Side chains around a phenylalanine: a minibinder on a helical target

One phenylalanine gives this site much of its character. Its large, greasy ring offers a binder something to gather side chains around, and next to it runs a helical surface that mixes small alanines and glycines with leucine, glutamine and arginine. The target is an oxidoreductase-like domain-containing protein from Gammaproteobacteria, and the sequence shown may be only one domain of it. The binder is a 65-residue minibinder that meets the site with two helices.

Target sequence: MRQLIDQIRTQIPFDLSEEERCGESCHGCSGKLLIYLESELDEWEAKLDQGVVPGFADLSRLAGKARKIATVLRRNGLMPEEAQA
Starting design: PSEYEELEQILIDEAFRRASEMKSFDGFLDEFLKTLRRYRREFERILAAGGAAAAAALRRRRAAQ

Predicted starting complex, target first:
């Protein structure tokens, strides 16, 4: 779980939250998805610190959410892979 | 009680390692979800077989390689 969280934090642009989320492509949906995903990551890290052990279902759920959110972010132009010049 | 939890974590860690070989984040997520589903089915089959004995036998086969 920690390793999955680290991958999601590295690849999902949580750092782009205010300036780029609220641009013309920011219609509130992408911004709310980023907030919800980051909150879920924080919640899981707290659970892990308390000794909660995640199972297959927990990991599949989180990875599935990250996949869906990444798809939405790419469609909305919030993932910077196309604008890397 | 903890042997099944250890096996589950071993399978999850292995699924993550395999997914980490992918070159893209989409590839990583796709491979991770696919491998988790496969390993979850295998783990559930072990649980249904009723035992620490089945889990121990599986571990012996992996170690014998």
């Amino acid at each position: 779980m920690r390793q999955l969280i680290d991958q999601i934090r590295t690849q999902i642009p949580f750092d782009l939250s205010e300036e780029e989320r609220c641009g013309e492509s920011c219609h509130g949906c992408s911004g709310k998805l980023l907030i919800y995903l980051e909150s879920e990551l924080d919640e899981w890290e707290a659970k892990l610190d308390q000794g909660v052990v995640p199972g297959f279902a927990d990991l599949s759920r989180l990875a599935g959410k990250a996949r869906k959110i990444a798809t939405v972010l790419r469609r909305n132009g919030l993932m910077p892979e196309e604008a890397q010049a | 009680p903890s042997e099944y939890e250890e096996l589950e974590q071993i399978l999850i860690d292995e699924a993550f390692r395999r997914a980490s070989e992918m070159k893209s984040f989409d590839g990583f997520l796709d491979e991770f979800l696919k491998t988790l589903r496969r390993y979850r089915r295998e783990f559930e089959r072990i649980l249904a077989a009723g035992g620490a004995a089945a889990a121990a036998a599986l571990r012996r086969r992996r170690a014998a390689q």

The phenylalanine is the target's Phe56. In the starting design it is touched by Glu8, Leu11 and Ile12 from the binder's first helix and by Leu36, Tyr39, Arg40 and Phe43 from its second. Farther along, the binder's Phe16, Phe25, Phe28, Leu29, Phe32 and Leu33 cover the target's helices, while its Asp26 and Asp30 form salt bridges with the target's Arg74 and Arg67. Every structure and every effect on binding described here is computed, not measured in a laboratory. Each variant below is compared with the parent, meaning the best design so far, which at first is the starting design.

The first variant carries I12L, F25Y and L36F. In the parent, Ile12 touches the target's Gly55, Phe56 and Leu59, Phe25 touches its Ile8, Gln11 and Ile12, and Leu36 touches its Phe56, Leu59 and Ser60. Predicted affinity decreases sharply, and the parent stays. The model no longer places the binder with confidence, so there are no new contacts to read. Tyrosine's added hydroxyl may suit an apolar spot poorly, but three replacements arrive together and none can be singled out.

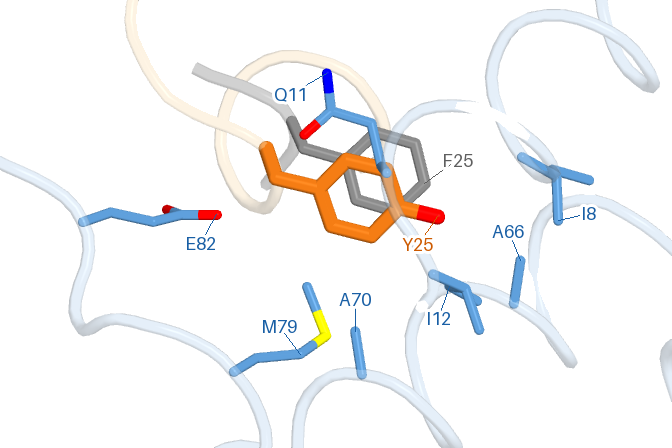
Close-up of F25Y near the target's Ile8, Gln11, Ile12 and Met79, with the old side chain gray, the new one orange and the target's residues blue. These views use one predicted model apiece and draw its polar contacts as dashes; the text goes by what most predictions agree on, which may be fewer bonds.

The next variant combines L11K, F28M and L36F. Leu11 rests against the target's Phe56, Phe28 covers its Leu4 and Gln7, and Leu36 makes the contacts already described. Again predicted affinity falls a long way, and the parent is kept. The placement is lost here too. A charged lysine beside a phenylalanine ring is a plausible part of the problem, though the other two replacements could matter as much.

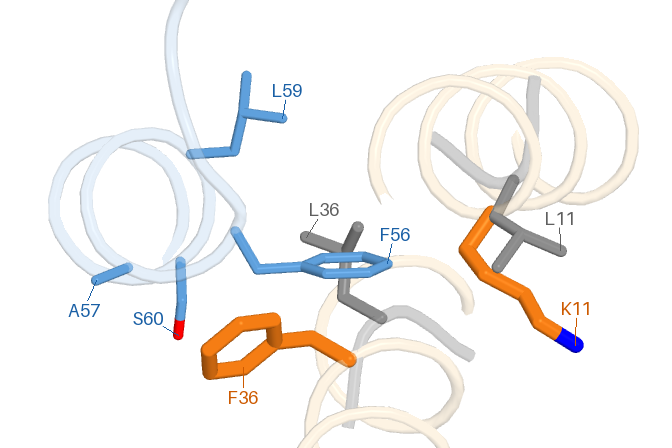
Close-up of L36F and L11K near the target's Phe56, Leu59 and Ser60.

Q9A, F25L and L36S come together next. The parent's Gln9 touches the target's Val53 and uses its side chain to hydrogen-bond to the backbone of Pro54; Phe25 and Leu36 sit as before. Predicted affinity decreases, and the parent remains. Ala9 makes no steady contact with the target, and Ser36 keeps Phe56 but loses Leu59 and Ser60. Leu25 still reaches the target's Gln11 and Ile12, adds Gln7, and forms a backbone hydrogen bond to Gln11. The smaller side chains probably cover less surface, but the loss cannot be divided among them.

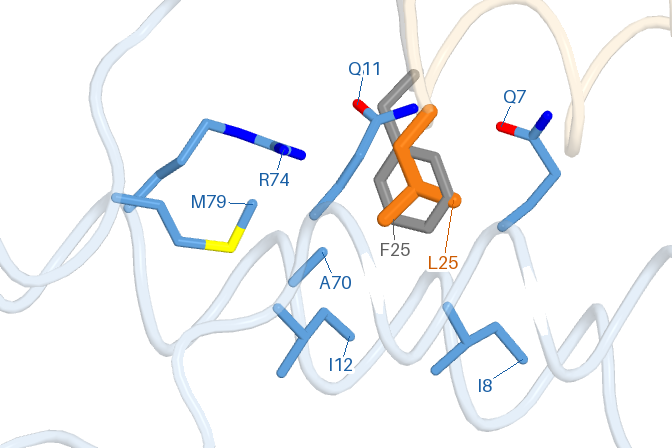
Close-up of F25L near the target's Gln7, Ile8, Gln11 and Ile12.

Another variant holds E8R, R37P and F43Y. Glu8 touches the target's Phe56 and hydrogen-bonds through its side chain to that residue's backbone, Phe43 also touches Phe56, and Arg37 has no steady contact. Predicted affinity is about level with the parent's, so the parent is not replaced. Arg8 and Tyr43 both stay against Phe56, while Gln9 loses its contacts with the target's Val53 and Pro54, and Leu11 lets go of Phe56. With so many neighbors there, Phe56 may tolerate such exchanges at its edge.

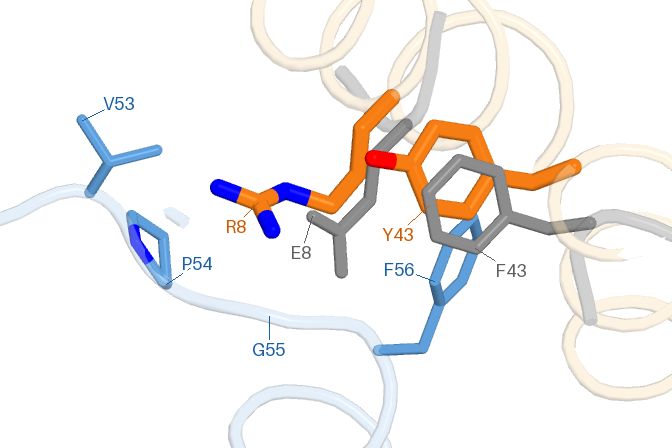
Close-up of E8R and F43Y near the target's Val53, Pro54, Gly55 and Phe56.

R40D is a single replacement on the second helix, where Arg40 lies against the target's Phe56. Predicted affinity is essentially unchanged, and the parent carries on. Asp40 still touches Phe56. Since the charge reverses at no visible cost, this contact probably does not depend on a positive charge.

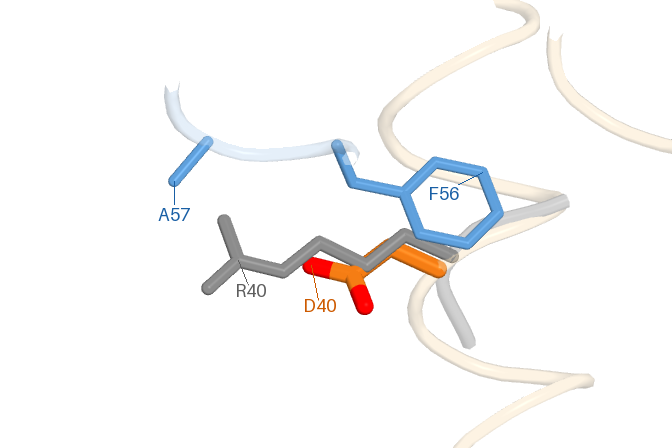
Close-up of R40D near the target's Phe56 and Ala57.

F32R changes a residue in the middle of the second helix, where Phe32 touches the target's Leu4, Leu59 and Ala63. Predicted affinity drops steeply, and the parent stands. No confident placement survives, so the new contacts are unknown. Here one replacement is enough to do the damage, and the likely reason is simple: a charged side chain takes the place of an apolar one among apolar neighbors.

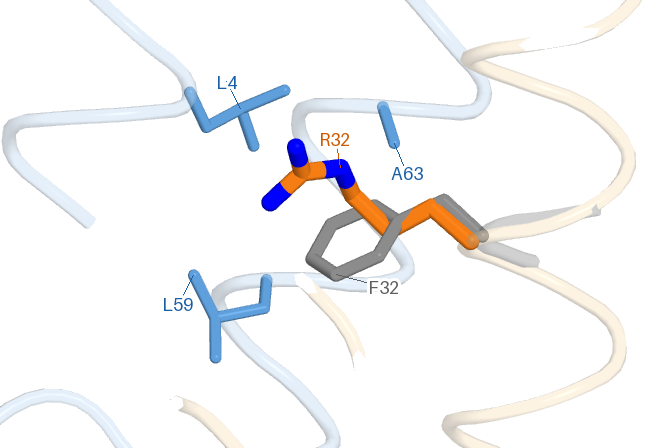
Close-up of F32R near the target's Leu4, Leu59 and Ala63.

Next come D26N, F32V and L33F. Asp26 forms its salt bridge with the target's Arg74, Phe32 covers Leu4, Leu59 and Ala63, and Leu33 touches Ser60, Ala63, Gly64 and Arg67. Predicted affinity decreases, and the parent is retained. Asn26 hydrogen-bonds to Arg74 and, through its backbone, to the target's Glu82. Val32 keeps only Ala63, and Phe33 keeps all its old partners except Ala63. Valine's smaller size could explain the contacts missing at 32, but the three effects on affinity remain tangled.

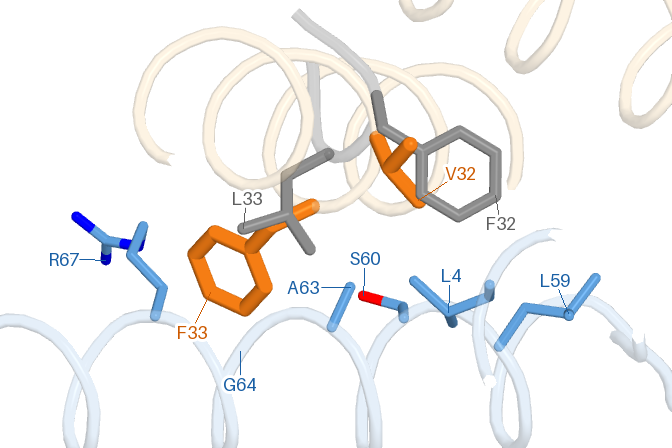
Close-up of L33F and F32V near the target's Leu4, Leu59, Ser60, Ala63, Gly64 and Arg67.

F25H stands alone, replacing the phenylalanine that touches the target's Ile8, Gln11 and Ile12. Predicted affinity goes down, and the parent is unchanged. His25 holds on to Gln11 only. Histidine is also aromatic, so a ring by itself does not seem to be enough; its greater polarity may be what fits badly.

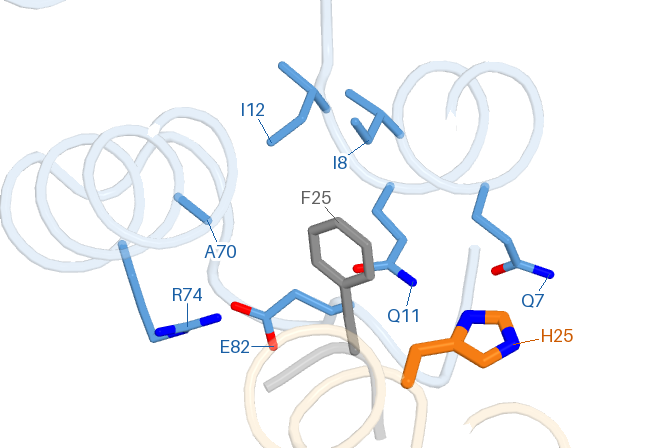
Close-up of F25H near the target's Ile8, Gln11, Ile12 and Glu82.

Three replacements on the first helix follow: Q9V, I12V and F16H. Gln9 touches the target's Val53 and hydrogen-bonds to the backbone of Pro54, Ile12 touches Gly55, Phe56 and Leu59, and Phe16 touches Gln3 and Gln7. The outcome is a decrease in predicted affinity, with the parent kept. Val9 has no steady contact, Val12 loses Gly55, and His16 loses Gln7. Less contact along this helix is a reasonable explanation, shared among all three.

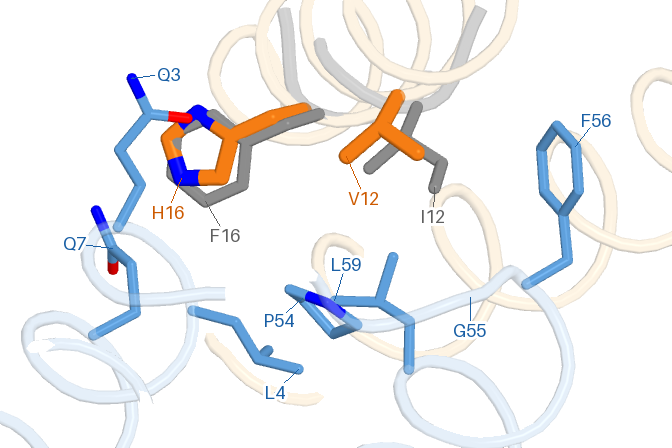
Close-up of I12V and F16H near the target's Gln3, Gln7, Gly55, Phe56 and Leu59.

F16G removes the whole side chain that touches the target's Gln3 and Gln7. Predicted affinity stays about the same, and the parent keeps its place. Gly16 only grazes Gln3, and the binder's Phe32 loses Ala63, while Asp26 gains a contact with Glu82. Phe16 may therefore contribute little by itself, although the contacts do not show what makes up for its absence.

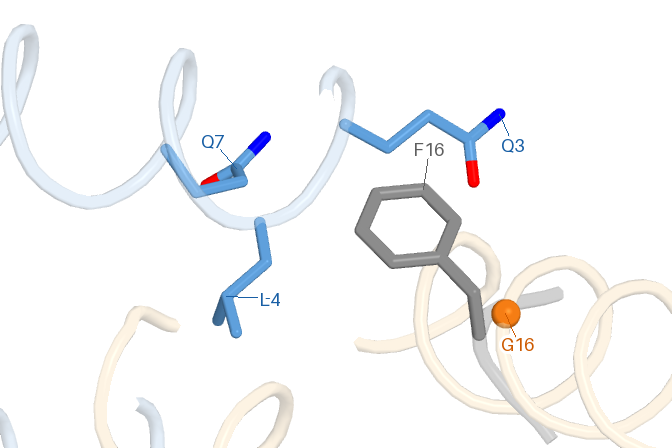
Close-up of F16G near the target's Gln3, Leu4 and Gln7.

D26F replaces the aspartate whose salt bridge reaches the target's Arg74. Predicted affinity increases, and this variant becomes the parent, so Phe26 is carried forward. The new ring touches the target's Ala70, Thr71 and Arg74, and the neighboring Asp30 adds contact with Arg67 to its salt bridge. A large apolar side chain probably gains more by covering this surface than the lost charge pair provided.

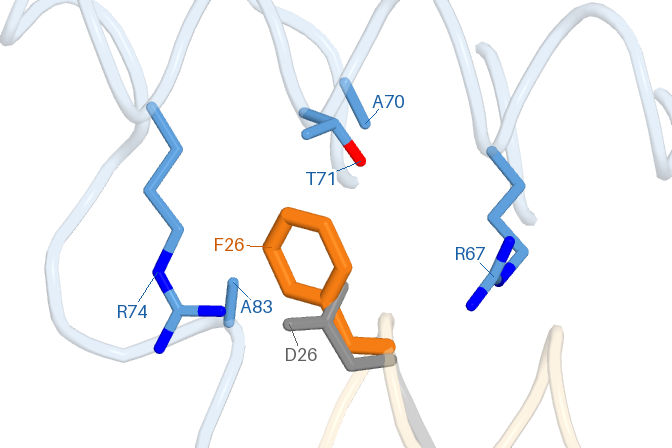
Close-up of D26F near the target's Arg67, Ala70, Thr71 and Arg74.

On this new parent, I12F alters the first-helix residue that touches the target's Gly55, Phe56 and Leu59. Predicted affinity decreases, and the parent with Phe26 stays. Phe12 touches the same three residues, but Glu8 loses both its contact and its hydrogen bond with Phe56, and Gln9 loses Val53. The extra bulk may be disturbing its neighbors, since its own contacts look intact.

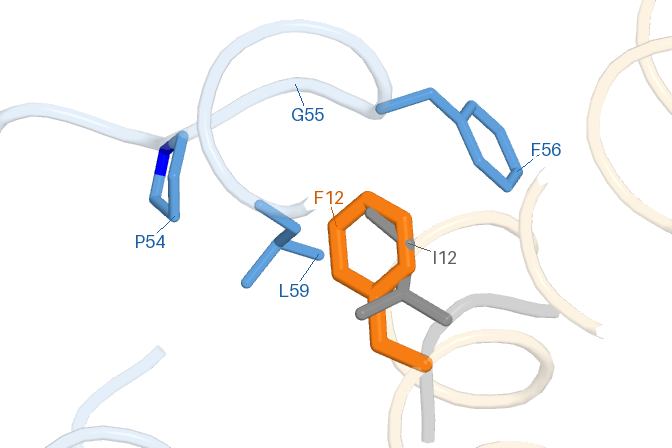
Close-up of I12F near the target's Pro54, Gly55, Phe56 and Leu59.

F25S returns to position 25. In the current parent, Phe25 touches the target's Ile8, Gln11, Ile12 and Ala83, and its backbone hydrogen-bonds with that of Ala83. Predicted affinity decreases greatly, and the parent remains. Ser25 is left with Gln11, which it touches and hydrogen-bonds through its backbone. Phe26 also loses Thr71, and Phe32 loses Leu59. Serine is small and polar, and probably cannot fill the space the phenylalanine held.

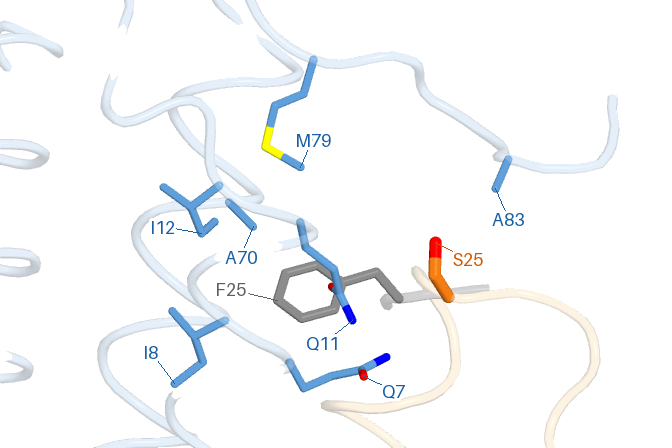
Close-up of F25S near the target's Ile8, Gln11, Ile12 and Ala83.

E8R, S24Y and F43H form the next variant. Glu8 and Phe43 both touch the target's Phe56, with Glu8 also hydrogen-bonding to its backbone, and Ser24, in the loop before the second helix, only brushes Ala83, Gln84 and Ala85. Predicted affinity increases, and all three replacements join Phe26 in the parent. Arg8 and His43 remain against Phe56, Tyr24 now covers Glu82, and the backbone of Phe26 hydrogen-bonds to Glu82. Gln9 loses Val53 and Pro54, and Ile12 loses Gly55. Tyrosine's larger size may help at the loop, but no variant isolates it.

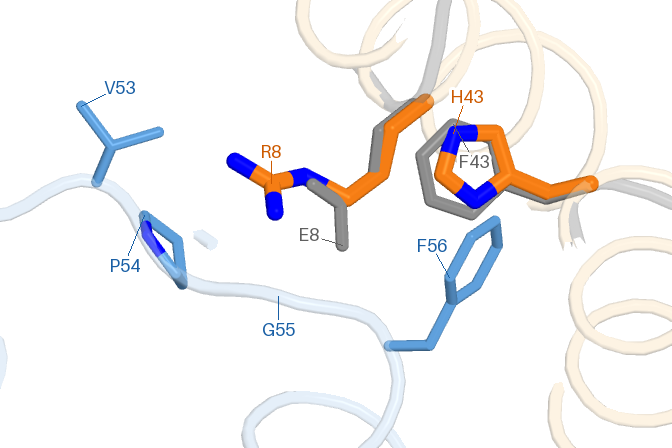
Close-up of E8R and F43H near the target's Val53, Pro54, Gly55 and Phe56.

L29Y changes a second-helix leucine that touches the target's Ala63, Ala66 and Arg67. Predicted affinity decreases, and the parent holds. Tyr29 keeps those contacts, adds Ile8 and hydrogen-bonds to Gln11, yet Phe25 loses Ile8 and Ile12, and Phe16 loses Gln7. The bulkier side chain may be crowding Phe25, so its new contacts come at a price.

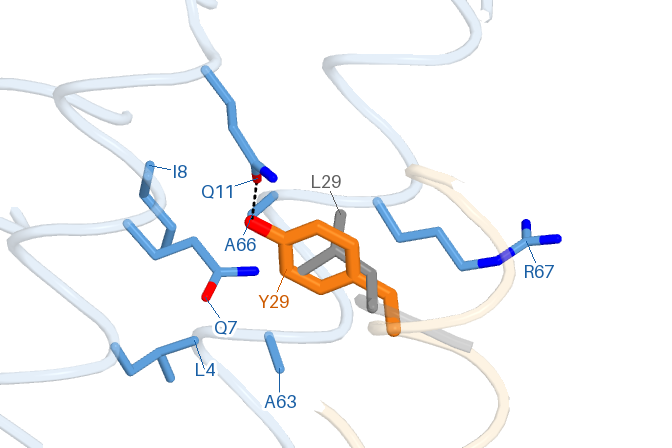
Close-up of L29Y near the target's Ile8, Gln11, Ala63, Ala66 and Arg67.

F28R replaces the phenylalanine that covers the target's Leu4 and Gln7. Predicted affinity falls heavily, and the parent is kept. Arg28 hydrogen-bonds to Gln7 but no longer touches Leu4, which Phe16 now reaches instead. One polar contact probably does not repay the loss of a large apolar side chain.

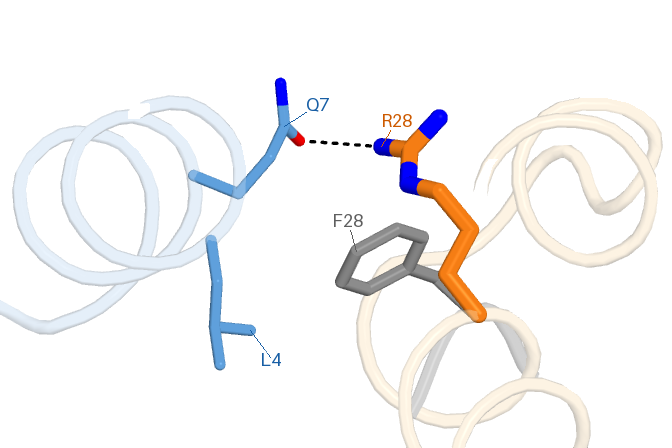
Close-up of F28R near the target's Leu4 and Gln7.

F16L, Y24S and R40E arrive together. Phe16 touches the target's Gln3 and Gln7, Tyr24 touches Glu82, and Arg40 touches Phe56. Predicted affinity decreases, and the parent stays. Leu16 keeps only Gln3, Ser24 merely skims Ala83, and Glu40 still reaches Phe56, though the binder's Tyr39 loses it. Losing the larger side chain at 24 may contribute, but its share is not separated from the rest.

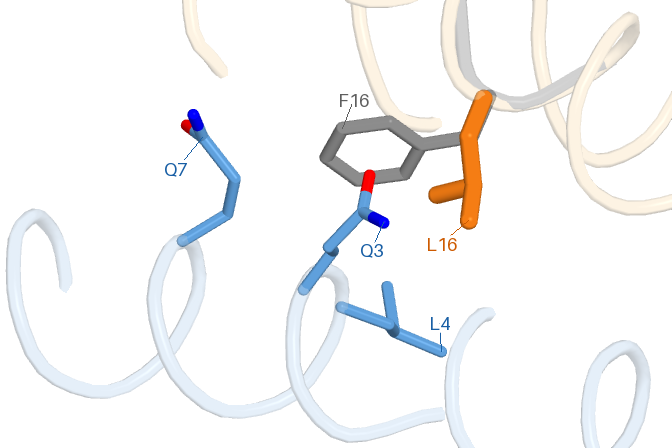
Close-up of F16L near the target's Gln3, Leu4 and Gln7.

L33A shortens the leucine that, in this parent, touches the target's Ser60, Ala63 and Gly64. Predicted affinity decreases, and the parent is unchanged. Ala33 makes no steady contact, while Phe32 loses Ala63 and Tyr39 loses Phe56. Alanine is probably too small to reach the surface that leucine covers.

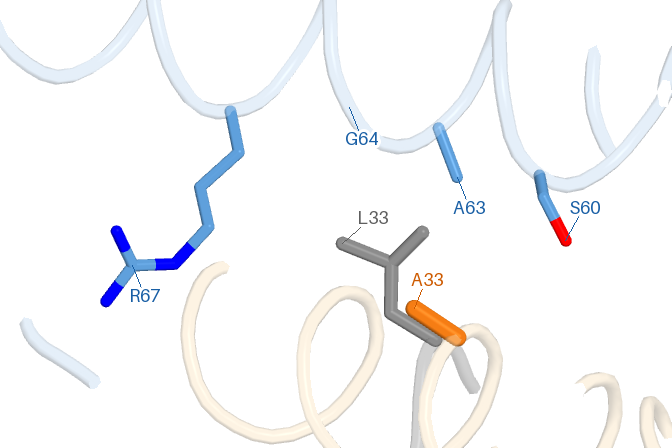
Close-up of L33A near the target's Ser60, Ala63, Gly64 and Arg67.

The overall best is therefore the parent carrying E8R, S24Y, D26F and F43H, with a large predicted gain in affinity over the starting design.

Final design: PSEYEELRQILIDEAFRRASEMKYFFGFLDEFLKTLRRYRREHERILAAGGAAAAAALRRRRAAQ

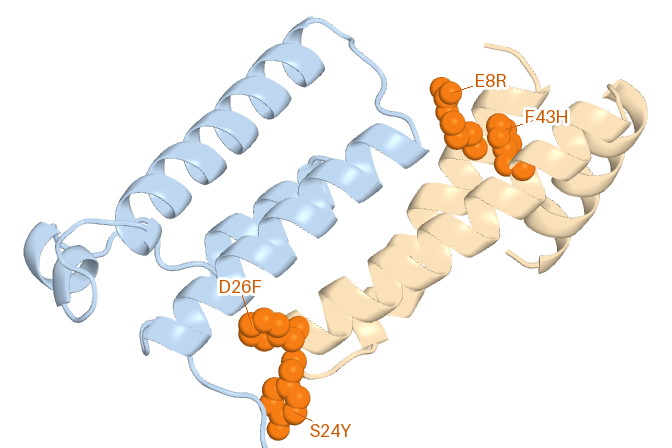
The whole final complex, with the target in pale blue, the binder in pale orange and the side chains that differ from the start as orange spheres.

For this target, the predictions favor a second helix lined with apolar side chains. Positions 25, 28 and 32 favor phenylalanine: histidine or serine at 25, arginine at 28 and arginine at 32 each lower predicted affinity on their own. Position 29 favors leucine over tyrosine, and 33 favors leucine over alanine. Leucine at 36 also looks worth keeping, though phenylalanine and serine were tried there only alongside other changes. On the first helix, isoleucine at 12 is favored over phenylalanine, while leucine and valine appear only in combinations that do worse.

At 26, near the target's Ala70, Thr71 and Arg74, a large apolar ring is favored over aspartate's salt bridge. Tyrosine at 24, over Glu82, is promising but never tested alone. Around Phe56, the outer positions 8, 40 and 43 look more forgiving, since several kinds of side chain keep the contact there. Position 16 is unsettled: glycine alone costs nothing visible, while histidine and leucine appear only in weaker combinations.

What the predictions advise against is charge or small polar groups in the apolar center, and added bulk where a neighbor already fits. A new contact or hydrogen bond is no guarantee of stronger predicted binding if the side chains around it lose their own.